Scientist: The target is a GGDEF domain-containing protein from Leuconostoc citreum.

Target sequence: MFEPLKYLRQTLAIAVIDLDYFKIVNDQYGHSMGNQVLVTFSQHLHQGLKLELGEDNFELYRYGGEEFVVTIKTLKEKSMVALFDMLQTSISNVDITSLDQKLSFSAGIAYLANHDFDPVKTFDIADKLLYVAKTSGREQTRIEKLESASEIEEH

Starting binder: HRDERRLDRIVRAFERAVEEAESLAELRRVARYFLRELARIPRESRDRRVRRRALMIWLYIAVVLILADDLREMARAIIEFLEAFLRRRRRR

The predicted pose of the binder on its target:
Amino acid sequence: MFEPLKYLRQTLAIAVIDLDYFKIVNDQYGHSMGNQVLVTFSQHLHQGLKLELGEDNFELYRYGGEEFVVTIKTLKEKSMVALFDMLQTSISNVDITSLDQKLSFSAGIAYLANHDFDPVKTFDIADKLLYVAKTSGREQTRIEKLESASEIEEH
Amino acid sequence: HRDERRLDRIVRAFERAVEEAESLAELRRVARYFLRELARIPRESRDRRVRRRALMIWLYIAVVLILADDLREMARAIIEFLEAFLRRRRRR
């Protein structure tokens, strides 16, 4: 029997995530509540990613006020869609004292095999997909599989 | 400017720490600390160029963190990237 994990290609992804309606939280509840929401959101993202991927297979970065970036490596044949649907459900169930608003996020994800992986280009595509998610109604994830750099850069 | 020099200092301190790391576990801890330091820059600087550069560094190091499984390989990848990054800045 061969060692299939030794020969599996890793999937590398970058997700760009934006907490929906964060300005409204700040406007209605003040910046102290806004900060609590950001901390809670970040903790739930981290825990969900850790449970599904394992600690060594992602890095999470808060880029802007309510924007987050995740780098993801997966050794499992798990859909990025399924992962982010689970994260969306988990966040929607978060209950923060004195906050009437359910939490949700919008995300853009771009991924490919780790050969020819360009993190900056992949981020830029994920960021554009995030914009589409936000302008298409929020509370959704847009995802694109990229082709290798040597094959695609045409388009 | 002050934001560009701050980023440069953080990068150089990281480069030194990478060279001194003696285990993969130590290097990962050092790299994660560095990533947290970088995360402060987009929130504290309005200079779009500095923010973009901090993000670019973060993306490369974060990918190296999740891909590398050997101390020498990880350290080499980080150093080569940082040296190329610092060289481009010096031309200004």

None of these binders has been made or assayed; structures and binding outcomes alike are computed.

The first trial changes the binder's A39 in helix 2, which rests on target Y61, and A62 in helix 3, which touches target E59 and T71. Is A39R with A62G affinity-enhancing, affinity-reducing or affinity-neutral?

Colleague: Affinity-reducing, by prediction, so the starting design stays. Binder R39 still meets target Y61, but G62 has no stable contact. Losing alanine's methyl group may cost both packing and helix stability, though either substitution could be responsible.

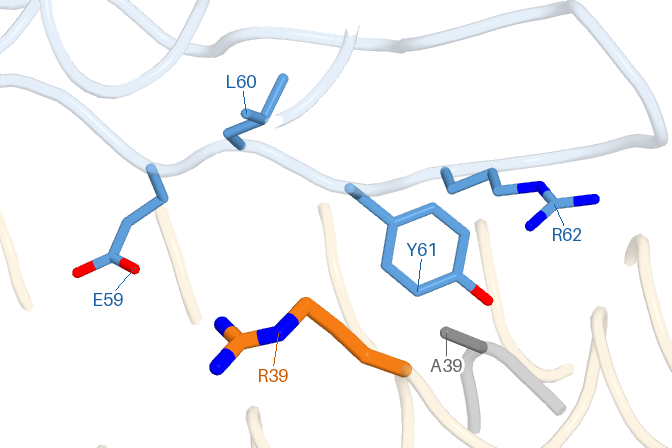
A39R beside target E59, L60, Y61 and R62, with the old side chain gray, the new one orange and target residues blue. Only one of the repeated predictions is pictured each time, with dashes for its possible hydrogen bonds; the text goes by what most predictions agree on, which may be fewer bonds.

Scientist: Binder P42 in helix 2 touches target Y63, while Y60 in helix 3 has no regular partner. What are P42G and Y60N likely to do to binding?

Colleague: Likely enhance it, the predictions say, and both enter the running best. Binder G42 only grazes target Y61, but N60 meets target P119, and binder V63, L67 and A77 gain target L112, F117 and F2, respectively. Removing a bulky tyrosine or a rigid proline may let the helices settle closer.

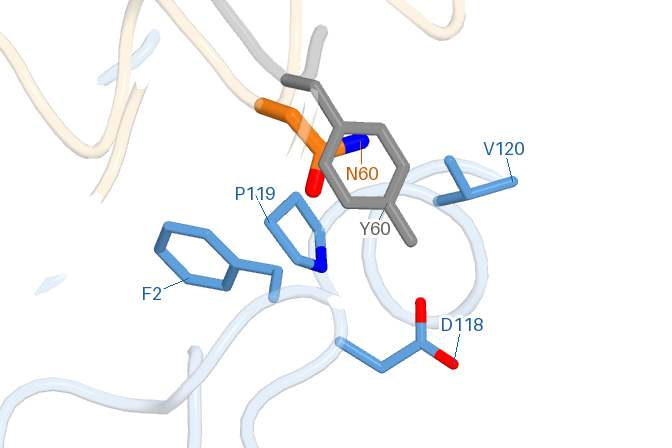
Y60N with target F2, D118, P119 and V120.

Scientist: In helix 3, binder R52 forms a salt bridge with target D124, and M56 touches target V120. Do R52A and M56F strengthen or weaken the complex?

Colleague: They weaken the modelled complex and are dropped. Binder F56 keeps target V120, but A52 cannot pair with the aspartate, and N60 leaves target P119. The missing charge pair is a plausible cause.

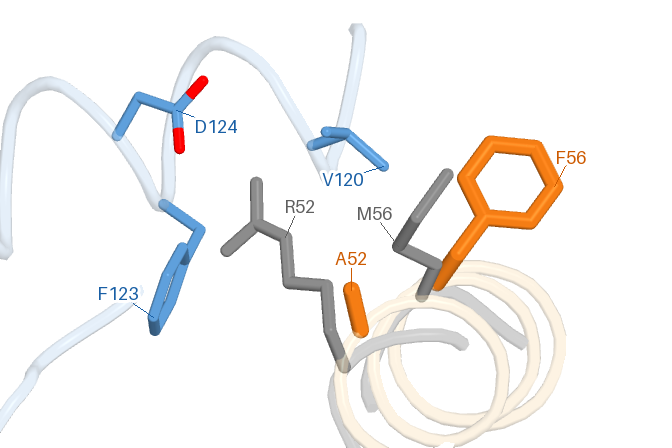
R52A and M56F with target V120, F123 and D124.

Scientist: In the same helix, binder L59 lies against target I14, V120 and F123, and V64 against target F2. How would you categorise L59I with V64S?

Colleague: Strongly affinity-reducing, as computed, so neither stays. Binder I59 touches target P119 and F123 but misses I14, while S64 and A77 both lose target F2. Branching nearer the backbone at 59, or polarity at 64, may spoil the hydrophobic fit.

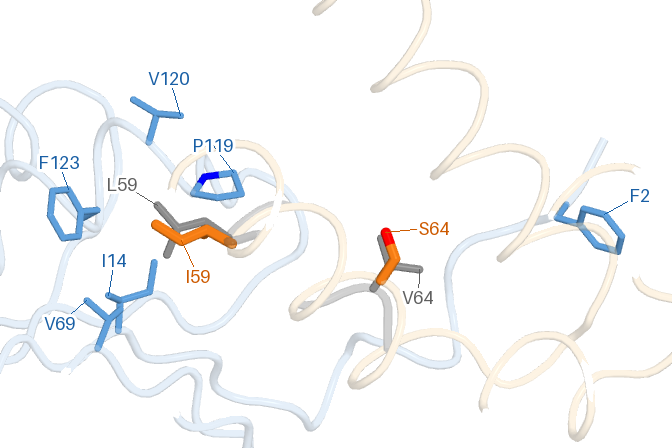
L59I and V64S with target F2, I14, V69, P119, V120 and F123.

Scientist: Binder L35 in helix 2 touches target E59, and A77 in helix 4 touches target F2. What are L35W and A77L likely to do to binding?

Colleague: They are predicted to diminish it greatly, and the running best stands. Binder W35 stays on target E59, but L77 loses target F2, and I66 loses its backbone hydrogen bond to target K73. One or both larger side chains may be hard to accommodate.

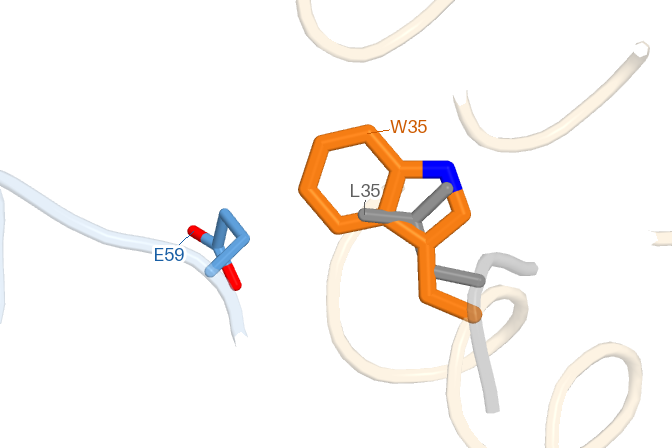
L35W beside target E59.

Scientist: Binder R51 in helix 3 just brushes target Y61 and Y63, as E80 in helix 4 does target M1. Do R51Q and E80Q strengthen or weaken the complex?

Colleague: Neither: predicted binding is about the same, and they are not kept. The glutamines make no lasting target contact, although binder R28 gains target D56 and I66 gains target N57. The two original charges seem peripheral.

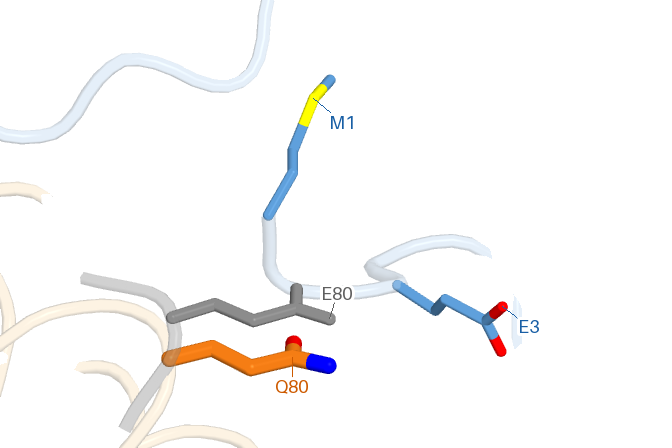
E80Q with target M1 and E3.

Scientist: Binder L35 still rests on target E59, and S45 sits in a loop with no stable target contact. Which category fits L35I with S45T?

Colleague: Affinity-enhancing, by prediction, so both join P42G and Y60N in the running best. Binder I35 and R36 now meet target Y61, replacing binder A39 and L55 there. Binder R43 gains target Y63 and a hydrogen bond to target R62's backbone, while binder R32 loses its salt bridge to target D56. Isoleucine may reseat helix 2 favorably, though T45, still without a partner, could act through the loop's shape.

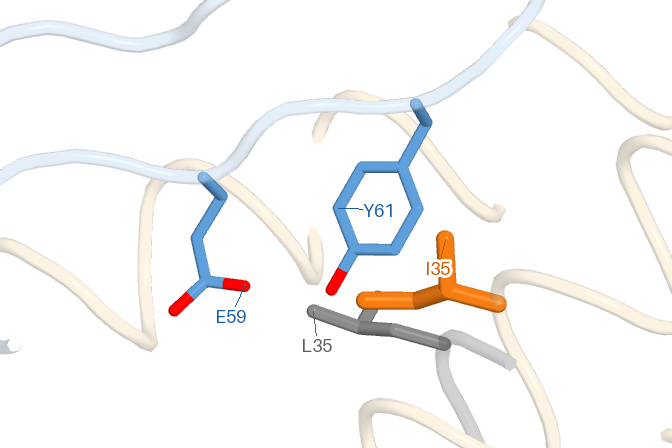
L35I with target E59 and Y61.

Scientist: Binder A62 now touches target Y61, and F81 in helix 4 has no regular target contact. What are A62M and F81A likely to do to binding?

Colleague: Likely diminish it sharply, according to the predictions, so both are discarded. Binder M62 reaches target E59, Y61 and T71, but L59 loses target I14 and N60 loses target P119. Methionine may prop helix 3 away, and removing phenylalanine could loosen the binder's own fold.

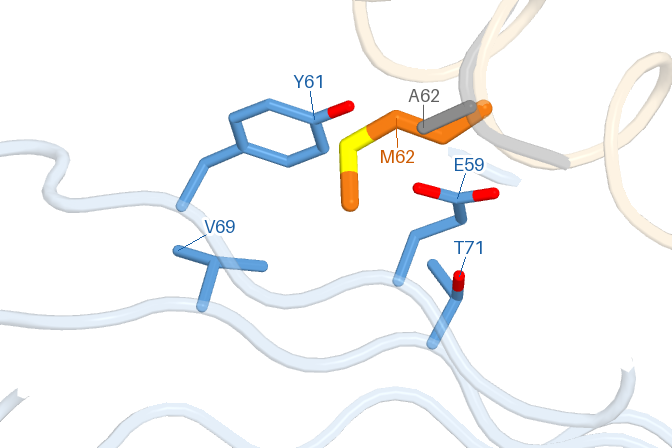
A62M with target E59, Y61, V69 and T71.

Scientist: Binder I61, next to A62, makes no lasting target contact. Does A62M paired with I61L strengthen or weaken the complex?

Colleague: It weakens the predicted complex, and the pair is not kept. Binder L61 stays unengaged, while M62 spreads over target E59, Y61, V69, V70 and T71. Binder L59 again loses target I14, suggesting that the added contacts come at a neighbor's expense.

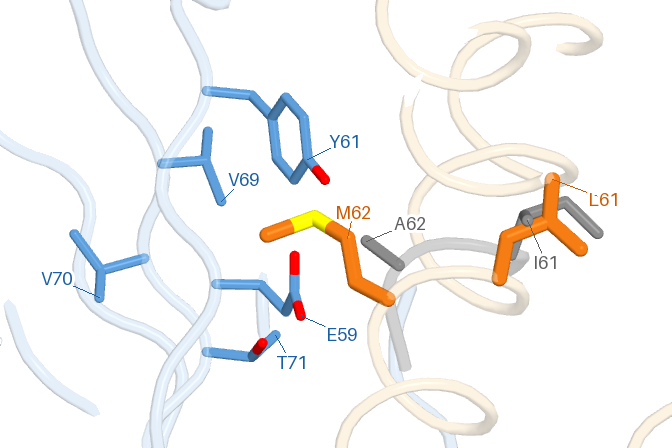
A62M and I61L with target E59, Y61, V69, V70 and T71.

Scientist: Binder L82 in helix 4 also lacks a stable target partner. How would you categorise A62M with L82F?

Colleague: Strongly affinity-reducing, as modelled, leaving the running best unchanged. Binder F82 finds no partner, and M62 meets target E59, Y61 and T71. Helix 3 loses contacts with target I14, P119 and L112, again consistent with crowding at 62.

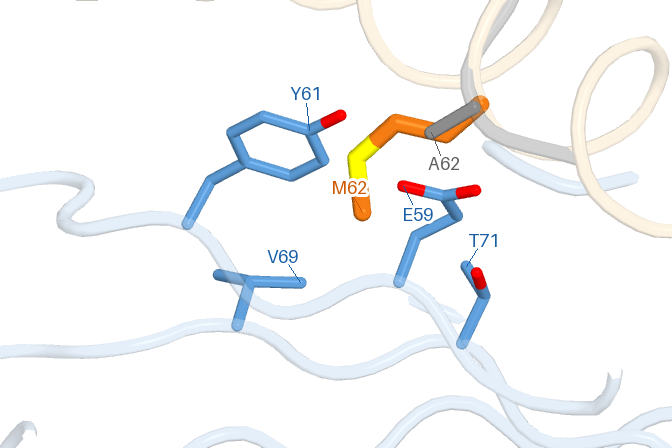
A62M among target E59, Y61, V69 and T71.

Scientist: What is A62M likely to do to binding alongside I78Y, at another helix 4 position without a regular target contact?

Colleague: A large drop is predicted, so neither carries forward. Binder Y78 reaches target F2 and M62 touches target E59 and T71, but the binder shifts. Its I35 leaves target Y61, and its R43 loses the hydrogen bond to target R62. The extra bulk may be incompatible with the previous seating.

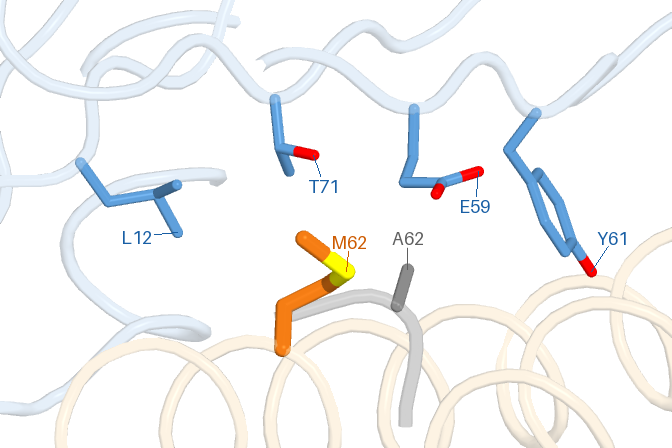
A62M with target L12, E59, Y61 and T71.

Scientist: Besides making that hydrogen bond, binder R43 in helix 2 lies against target R62, Y63 and G64, despite the nearby positive charge. Binder A62 touches target Y61. Do R43K and A62S strengthen or weaken the complex?

Colleague: They weaken it in the prediction and are dropped. Binder S62 touches target E59 and hydrogen-bonds to target T71, but K43 holds no contact, and I35 and R36 lose target Y61. Arginine's broad guanidinium group may offer something that charge alone cannot, although serine could share the blame.

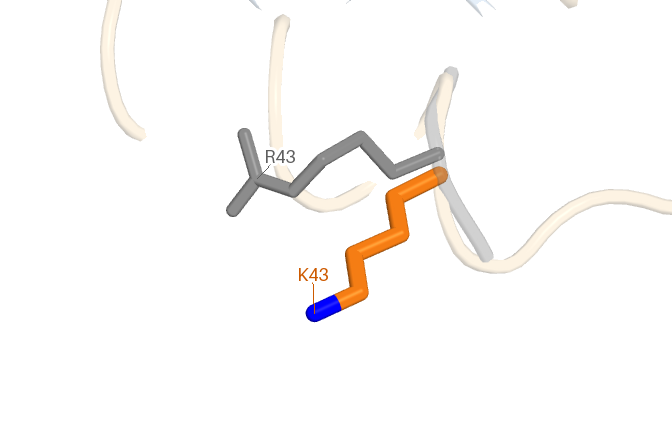
R43K, with the old binder overlaid on the new pose and no target residue near enough to draw.

Scientist: With binder A62 on target Y61 and A77 on target F2, which category fits A62Y plus A77I?

Colleague: Strongly affinity-reducing, by prediction, so both alanines stay. Binder Y62 touches target E59 and hydrogen-bonds to target T71, and I77 keeps target F2. However, the binder moves, and helix 2 loses contacts with target Y61 and the R62 backbone. There is probably too little room for one or both replacements.

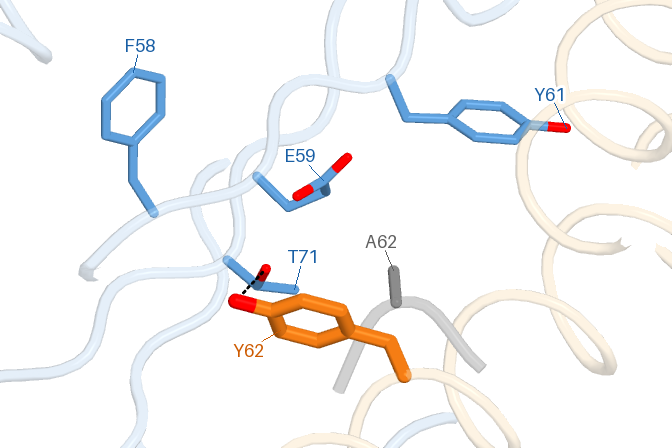
A62Y with target F58, E59, Y61 and T71.

Scientist: Binder I66 in helix 3 nestles against target N57, F58, T71, I72 and K73, with a backbone hydrogen bond to that lysine. Does I66V with A62M strengthen or weaken the complex?

Colleague: It greatly weakens the modelled complex, and the running best stands. The binder repositions, with V66 against target Q10, L12 and K73 but lacking the hydrogen bond, and M62 against target E59 and T71. Helix 2 contacts again give way. Valine may underfill its site while methionine overfills its own.

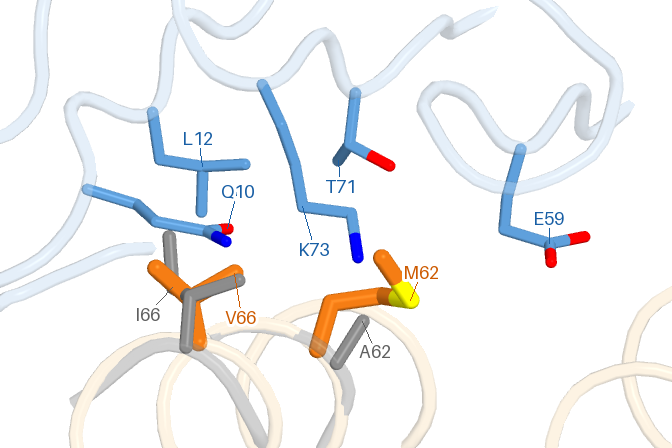
I66V and A62M with target Q10, L12, E59, T71 and K73, the old binder overlaid on the new pose.

Scientist: Binder R43 holds target R62 through G64, and L59 now sits on target I14, P119 and F123. What are R43L and L59M likely to do to binding?

Colleague: They are expected to diminish it greatly, and neither stays. Binder L43 touches only target G64, and M59 keeps target I14 and P119 but loses F123. Leucine's side chain cannot donate a hydrogen bond, and methionine may fit the hydrophobic patch less snugly.

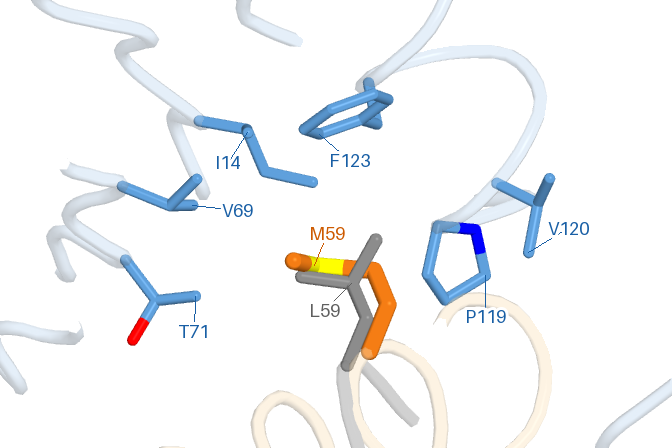
L59M with target I14, V69, T71, P119, V120 and F123.

Scientist: Binder A68, in a loop, grazes target F2, and R76 in helix 4 has no stable target contact. How would you categorise A68G with R76Y?

Colleague: Affinity-reducing, as computed, so they are not kept. Binder G68 still grazes target F2 and Y76 finds no partner, while V63 loses target L112 and L67 loses target F117. Contacts at the substituted positions do not explain the result.

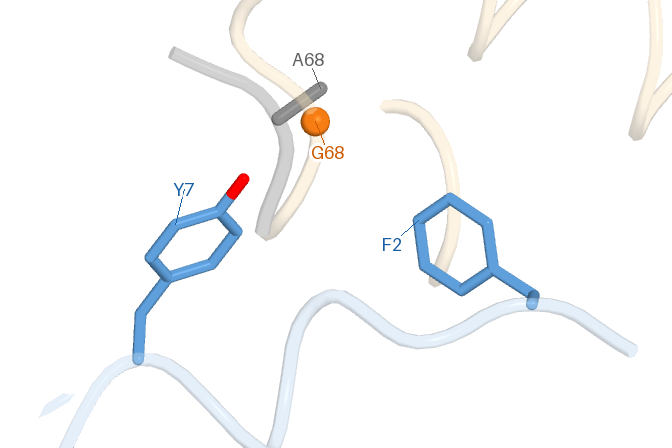
A68G with target F2 and Y7.

Scientist: Which design is best overall?

Colleague: The one carrying L35I, P42G, S45T and Y60N. It is predicted to bind far better than the start, with a confidently modelled interface.

Final binder: HRDERRLDRIVRAFERAVEEAESLAELRRVARYFIRELARIGRETRDRRVRRRALMIWLNIAVVLILADDLREMARAIIEFLEAFLRRRRRR

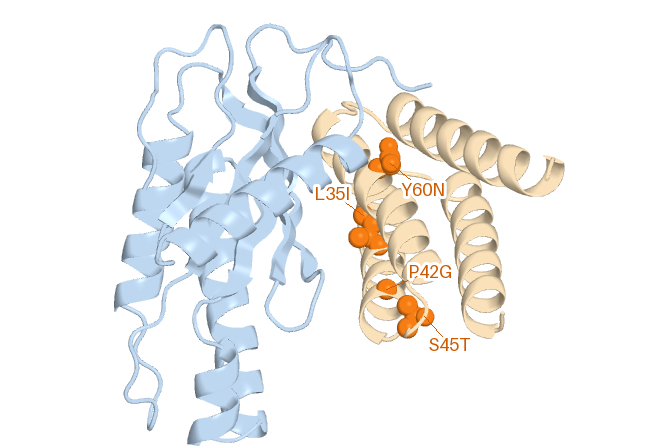
The whole final complex, with the target pale blue, the binder pale orange and side chains that differ from the start as orange spheres.

Scientist: What does this target want from a binder?

Colleague: The predictions favor a largely hydrophobic face on helix 3. Binder L55 and W58 cover target Y63, L59 fits target I14, P119 and F123, and V63 meets target L112 and F117. Binder I66 and L67 combine nonpolar packing with backbone hydrogen bonds to target K73 and Y7, respectively. Compact residues complete the surface: binder N60 on target P119, A62 on target Y61 and, from helix 4, A77 on target F2.

Around that face, they favor binder I35 against target Y61, and arginines at binder 32, 43 and 52 for target E59, the R62 backbone and D124, respectively.

They disfavor replacing binder A62, especially with a bulky residue, as well as enlarging A77 or exchanging L59 or R43, even for similar side chains. Because substitutions come in pairs throughout, each single-position preference remains an inference. Overall, the predictions favor preserving the fit of helices 2 and 3 over adding contacts at one site.